# Substitutions in a minibinder for a Gemmiger thioesterase domain-containing protein

The target is a thioesterase domain-containing protein from Gemmiger.

Target sequence: MQTKDQMAGEQLQRLEQESGFMTHNGIQAVYCGEDRAVVQAQVGPNALNCHGTAHGGFLFSLADNCAGLLALADGCSYVTLDASFHFLRAAKPGDMVTATATPVRRGRTVLVERVELTGPDGREMAEGTFTMYRVSSEPPARLR

Starting minibinder sequence: HASLEGAERAVEIMREVIEKIEAGDITLKELRRKLKAALHAASGMRELQVELIDVDGLAEDEENLPEILEKARGILEKLEAEAERLRAAQ

In silico complex, binder last:
Amino acid sequence: MQTKDQMAGEQLQRLEQESGFMTHNGIQAVYCGEDRAVVQAQVGPNALNCHGTAHGGFLFSLADNCAGLLALADGCSYVTLDASFHFLRAAKPGDMVTATATPVRRGRTVLVERVELTGPDGREMAEGTFTMYRVSSEPPARLR
Amino acid sequence: HASLEGAERAVEIMREVIEKIEAGDITLKELRRKLKAALHAASGMRELQVELIDVDGLAEDEENLPEILEKARGILEKLEAEAERLRAAQ
């Protein structure tokens, strides 16, 4: 059985620690390989909407961060071109939310990914499709 | 960081997963939901989370159930050891 390519835990930890967005929002990079990426974040008080549940923007940001992490496995630089996203269940303060990104299609210039968010019981909280656009065949400057 | 509550919850989930696979009493949808719940419970246990992610990937095809069962048993042993370590540290 072949070993799947994946980022080492030290690389993930450094990527997490050097990202202002991830540290500010408490986003943890759990896994990054060519087949999927996984991140987690706890819904903190600064992530709440006016109803006292997780802001849709916080959940979307977690999903987008996960999509970007999966795109890094290509060794190229991508930006999010488009996304369609559905909010299915509310997340409560203190909930740990897990995002999982998987590739749908790998083109020469475009990577299409599915991202789903799940909660503590493993049920889907949100899901969507992200279209990532290759802006360079070189990895991001911060990772070189 | 790993918590005793998380480790014990993950043990409980993985025992149930193994029992249901052995009994032929689990769908792939239910299996993946339980694996995601175990992944959540294993927060702070990065190496175990990586193993759970790999098993979740296998859970897309019923043909993989024997391999999933074997890997789940290995994961359970490691989770039980982690729970014992955390319990002893209290």
């Amino acid at each position: 059985m072949q070993t799947k390519d994946q980022m080492a835990g030290e690389q993930l930890q450094r990527l997490e620690q050097e990202s202002g967005f991830m540290t500010h929002n408490g986003i943890q990079a759990v896994y990054c390989g060519e087949d999927r990426a996984v991140v987690q974040a706890q819904v903190g008080p600064n992530a709440l909407n006016c109803h006292g549940t997780a802001h849709g923007g916080f959940l979307f940001s977690l999903a987008d961060n996960c999509a970007g992490l999966l795109a890094l496995a290509d060794g190229c630089s991508y930006v999010t071109l488009d996304a369609s996203f559905h909010f299915l269940r509310a997340a409560k303060p203190g909930d740990m939310v897990t995002a999982t990104a998987t590739p749908v299609r790998r083109g020469r210039t475009v990577l299409v990914e599915r991202v789903e968010l799940t909660g503590p019981d493993g049920r889907e909280m949100a899901e969507g499709t992200f279209t990532m656009y290759r802006v360079s065949s070189e990895p991001p400057a911060r990772l070189r | 960081h790993a918590s005793l509550e998380g480790a014990e919850r993950a043990v409980e989930i993985m025992r149930e997963v193994i029992e249901k696979i052995e009994a032929g009493d689990i769908t792939l949808k239910e299996l993946r939901r339980k694996l995601k719940a175990a992944l959540h419970a294993a927060s702070g246990m990065r190496e175990l989370q990586v193993e759970l992610i790999d098993v979740d990937g296998l859970a897309e095809d019923e043909e993989n159930l024997p391999e999933i069962l074997e890997k789940a048993r290995g994961i359970l042993e490691k989770l039980e050891a982690e729970a014992e370590r955390l319990r002893a540290a209290q």

All structures and binding effects here were computed rather than measured, so they may be mistaken.

## 1. V50M

V50M, in the binder's third helix, scored below the starting design. Valine had rested against target Y31, and methionine did the same without finding another partner. The longer, more flexible side chain may have cost more to hold in place while offering nothing extra in return.

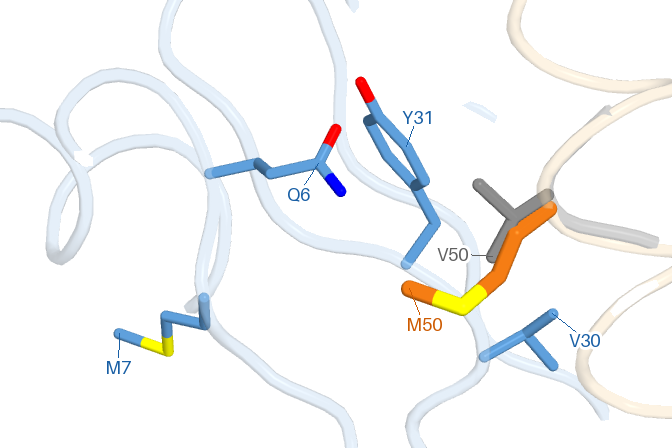
V50M with target Q6, M7, V30 and Y31, showing the old side chain in gray, the new one in orange and target residues in blue. These views use one predicted model apiece and draw its polar contacts as dashes; the text follows the consensus of the predictions, so the two can differ.

## 2. H40M

With H40M, in the second helix, the modelled interaction got much weaker. Histidine had hydrogen-bonded to the backbone of target M96 and nestled against M96, G119 and P120. With methionine, the binder could not be placed reliably. Methionine has no side-chain hydrogen-bond donor, so losing that link is a plausible cause.

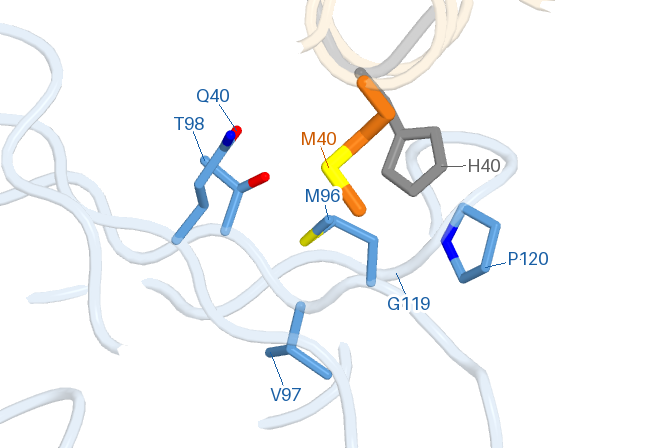
H40M beside target M96, G119 and P120.

## 3. R46Y

R46Y, in the third helix, underperformed badly in silico. Arginine had only grazed target G9, L12, E16, A29 and V30, yet tyrosine left the binding arrangement uncertain. Such light contacts hardly account for so large a loss, though a rigid ring may fit poorly where a flexible, charged chain had lain.

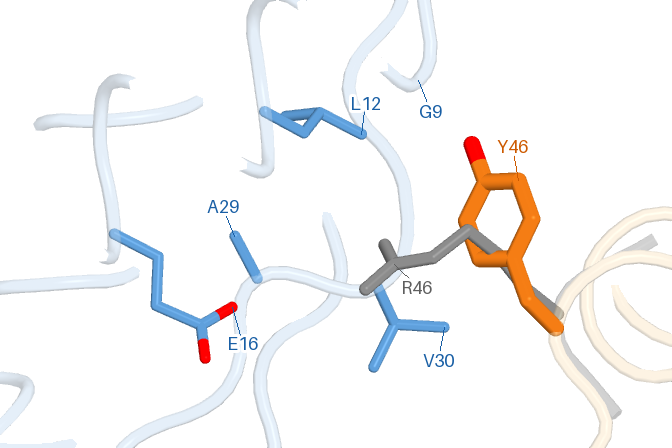
R46Y with target G9, L12, E16, A29 and V30.

## 4. H40F

H40F was expected to hurt binding severely. Phenylalanine kept a flat ring but lacked the nitrogens that let histidine bond to the target M96 backbone, and no dependable model of the complex emerged. Aromatic character alone apparently could not stand in for histidine.

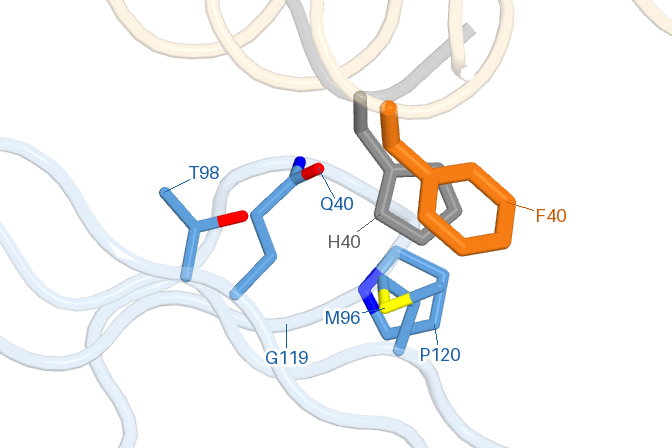
H40F near target Q40, M96, G119 and P120.

## 5. R46L

The R46L variant was inferior to the starting design by the score. Leucine settled against target V30, replacing arginine's glancing contacts with a firmer hydrophobic one. Since the design still lost ground, arginine's reach or polar tip was probably worth more than that packing.

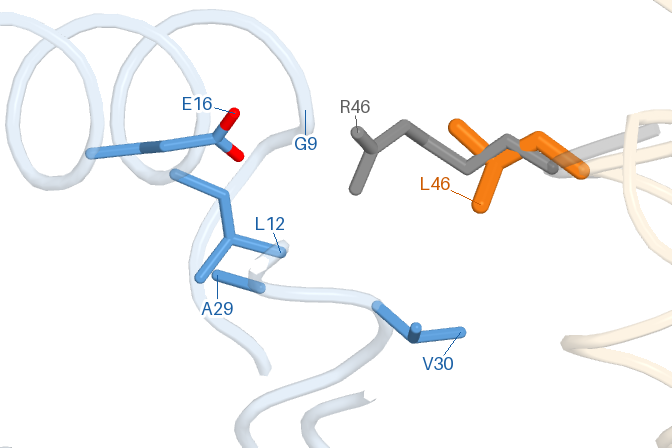
R46L with target L12, E16, A29 and V30.

## 6. G57P

G57P, in the third helix, scored above the starting design and was carried forward. Glycine had brushed target R36, whereas proline made no persistent contact with the target, and the salt bridge from binder E60 to target R36 disappeared. These contacts do not explain the gain. Proline restricts the backbone and often bends a helix, so it may have acted through the binder's shape.

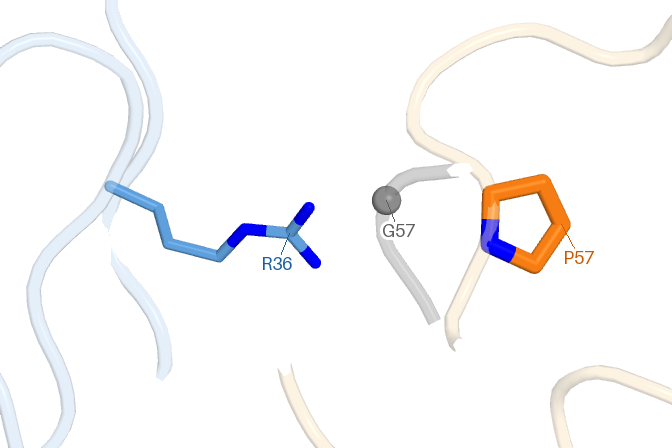
G57P and target R36.

## 7. L39I

L39I, in the second helix, fell far below the best design so far, which now carried G57P. Leucine had lightly touched target V38, Q40 and T98, while isoleucine had no lasting contact. Elsewhere, binder D54 gained a hydrogen bond to target Y31, but binder K36 came close to target R36, bringing positive charges together. Isoleucine branches nearer the backbone than leucine, which may have shifted the helix into a less favorable position.

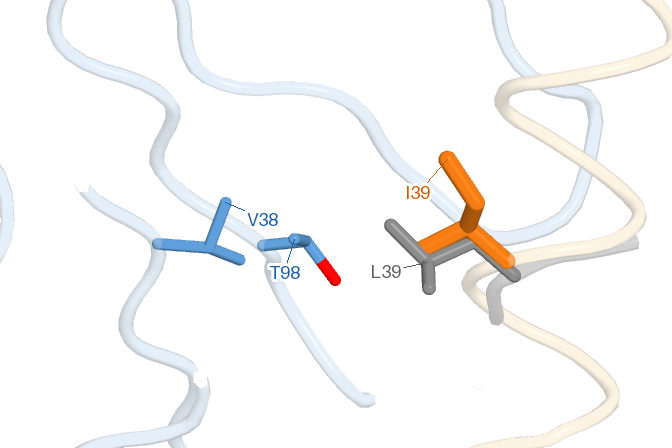
L39I with target V38 and T98.

## 8. H40Y

H40Y made the modelled interaction far weaker. In place of histidine's hydrogen bond to the target M96 backbone and its fit against G119 and P120, there was no trustworthy binding arrangement. Tyrosine can donate a hydrogen bond, but its hydroxyl lies much farther out than histidine's nitrogens. The site therefore seemed to need a donor at the proper distance.

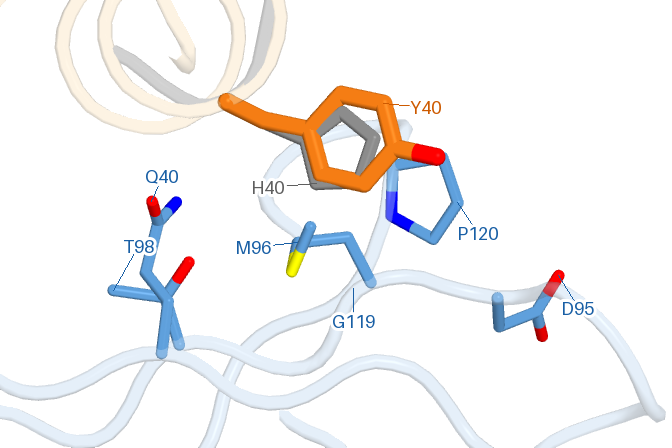
H40Y alongside target D95, M96, G119 and P120.

## 9. L39F

L39F underperformed the best design so far in silico. Phenylalanine pressed against target V30 and T98, making more substantial contact than leucine had. However, binder S43 lost its hydrogen bond to target Q40, and binder Q49 lost its contact with target V30. The ring probably made room for itself at its neighbors' expense, which shows why a substitution must be judged across the whole interface.

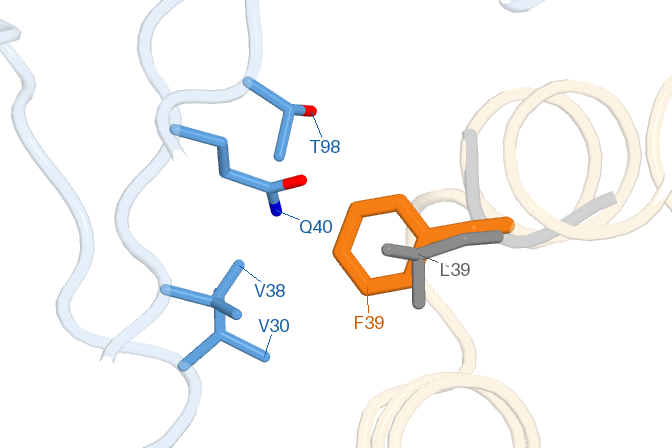
L39F among target V30, V38, Q40 and T98.

## 10. D56E

D56E, in the third helix, left the score essentially unchanged and was not kept. In the best design so far, D56 had a backbone hydrogen bond with target R36. Glutamate preserved the negative charge on a longer side chain but held no consistent contact, suggesting that this bond contributed little.

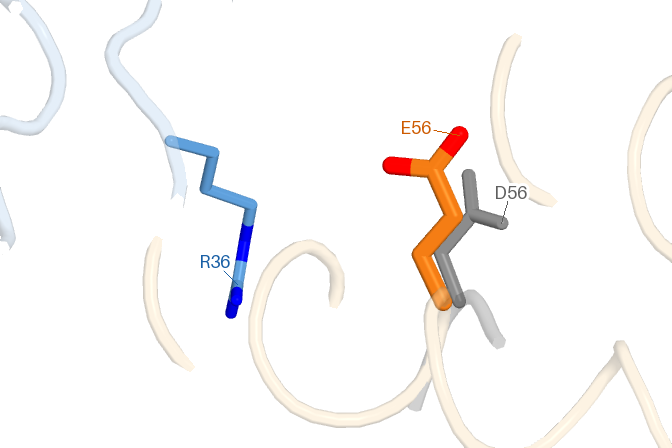
D56E and target R36.

## 11. A37G

Predicted binding weakened with A37G, in the second helix. Alanine's methyl group had sat against target D121, while glycine only skimmed D121 and G122. Removing the methyl likely loosened the fit against this target loop, and glycine's flexibility may also have made the helix less stable.

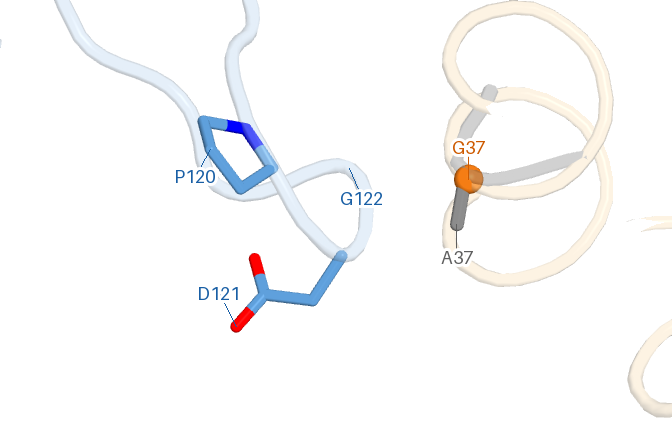
A37G beside target P120, D121 and G122.

## 12. R46M

R46M scored far below the best design so far. Arginine had been in faint contact with target L12 and V30, and methionine was in equally faint contact with A29 and V30. Binder R33 also stopped resting against target R123. Methionine resembles arginine's flexible stem without its charged end, so the result hinted that the end mattered, although the local contacts did not explain the size of the drop.

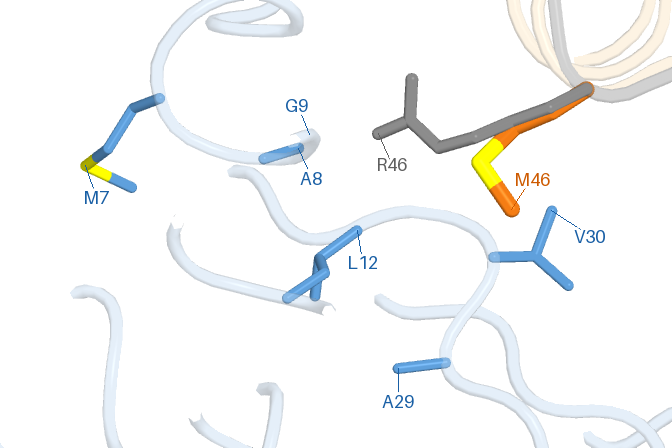
R46M with target L12, A29 and V30.

## 13. H40N

H40N outperformed the best design so far by a wide margin in silico and was carried forward alongside G57P. Asparagine retained the hydrogen bond to the target M96 backbone and the packing with M96 and P120, giving up the contact with G119.

Asparagine's amide can place a donor at about the same reach as histidine's nearer ring nitrogen, with less bulk. Methionine and phenylalanine lacked a donor and tyrosine held one farther away, so a compact polar side chain appears to suit this site. The size of the gain was not evident from the contacts alone.

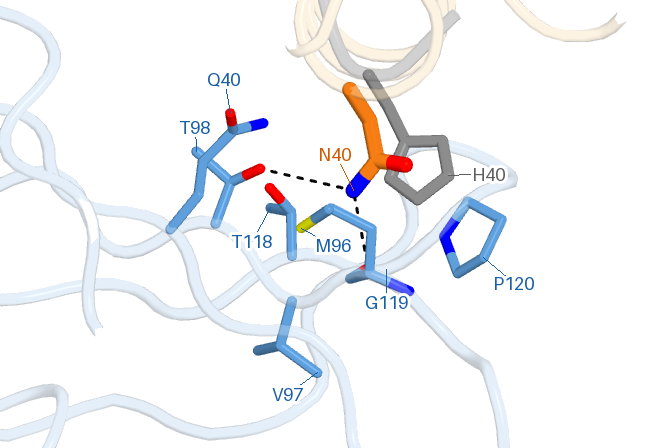
H40N with target M96, V97, G119 and P120.

## 14. L48I

L48I, in the third helix, scored level with the best design so far and was not adopted. Neither leucine nor isoleucine made sustained contact with the target. Binder I53 gained a backbone hydrogen bond with target R36, without apparent benefit. Exchanging similar hydrophobic side chains away from the contact surface seemed to be tolerated here.

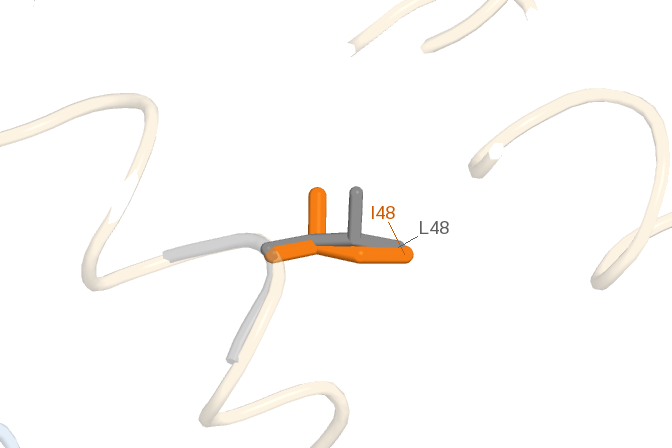
L48I, with no target residue near enough to be drawn.

## 15. I53F

By the score, I53F in the third helix was greatly inferior. Isoleucine had fitted against target Y31, R36 and V38, and phenylalanine met the same residues. Binder K36 even gained a salt bridge to target E116, and binder N40 a backbone hydrogen bond with target Q40. The contacts offer no direct explanation for the loss, but the larger ring may have pushed the binder into a poorer overall fit.

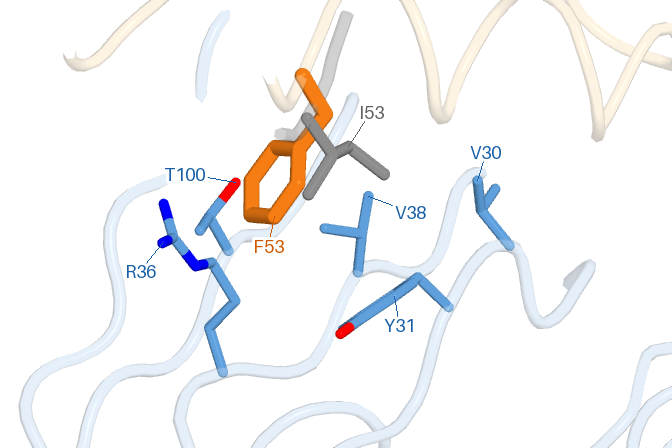
I53F against target Y31, R36 and V38.

## 16. R46V

R46V was expected to hurt binding. In the best design so far, R46 now hydrogen-bonded to the backbone of target A29 and V30, whereas valine merely brushed V30. Valine is short and cannot make such bonds with its side chain. Together with the losses for tyrosine, leucine and methionine, this suggested that the site favors arginine's long reach and donor-rich tip.

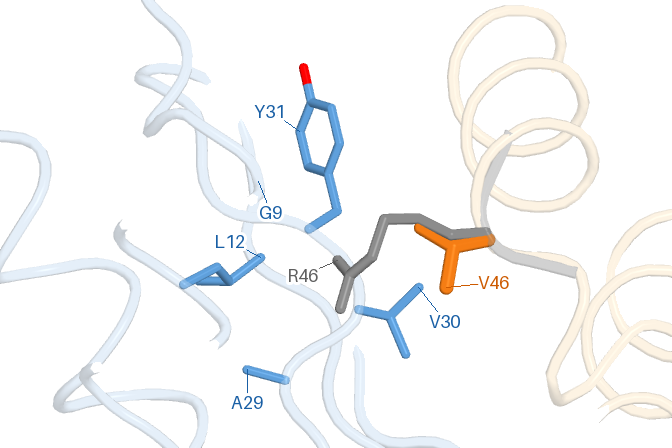
R46V near target L12, A29, V30 and Y31.

## 17. I21L

I21L, in the first helix, made no appreciable difference to the modelled interaction and was not retained. Neither side chain engaged the target in a stable way. A hydrogen bond appeared between binder R9 and the backbone of target P120, but it brought no evident advantage.

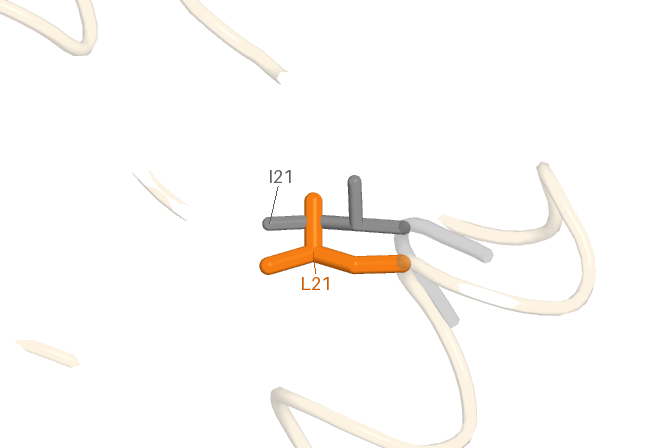
I21L, with no target residue within drawing range.

## What the target wants from a binder

The best design overall came from trial 13 and combined G57P with H40N. It scored far above the starting design, and its interface was predicted with confidence.

Final sequence: HASLEGAERAVEIMREVIEKIEAGDITLKELRRKLKAALNAASGMRELQVELIDVDPLAEDEENLPEILEKARGILEKLEAEAERLRAAQ

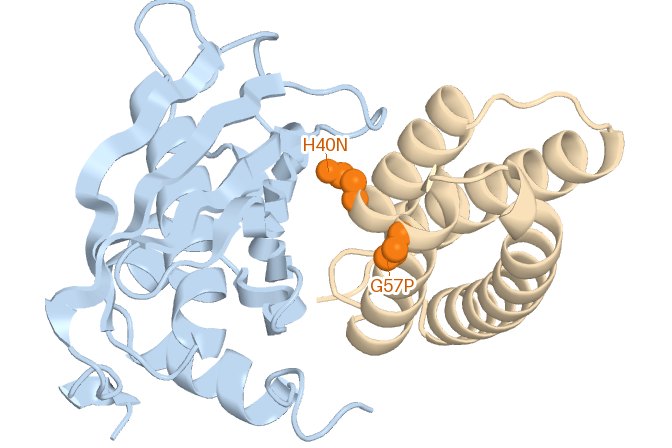
The final complex, with the target in pale blue, the binder in pale orange and the side chains that differ from the start as orange spheres.

The predictions favor a binder that offers hydrogen bonds to the target's exposed backbone. At binder position 40, they favor a compact donor, with asparagine the best of those tried, bonding to target M96 and lying against M96 and P120. At position 46, they favor arginine, which reached the backbone of target A29 and V30. Binder R33 also bonded to the backbone of target D121 and lay along G122 and R123, while binder S43 and Q49 hydrogen-bonded to target Q40, with Q49 also contacting V30. Those positions were not varied, so their preferences remain untested.

Around these polar contacts, the predictions favor modestly sized hydrophobic side chains: binder A37 against target D121, V50 against target Y31, and I53 against target Y31, R36 and V38. Leucine was preferred at binder position 39 despite its light contact, and proline at 57 helped for reasons the contacts did not reveal. The starting salt bridges to target R36 were absent from the final design and appear dispensable, while conservative substitutions at binder positions 21, 48 and 56 changed little.

The predictions argue against hydrophobic or large aromatic replacements at binder positions 40 and 46, extra bulk at 39, 50 and 53, isoleucine at 39, and glycine at 37. New contacts often came with an unchanged or lower score, so preserving the fit of the existing ones looks more valuable than adding others.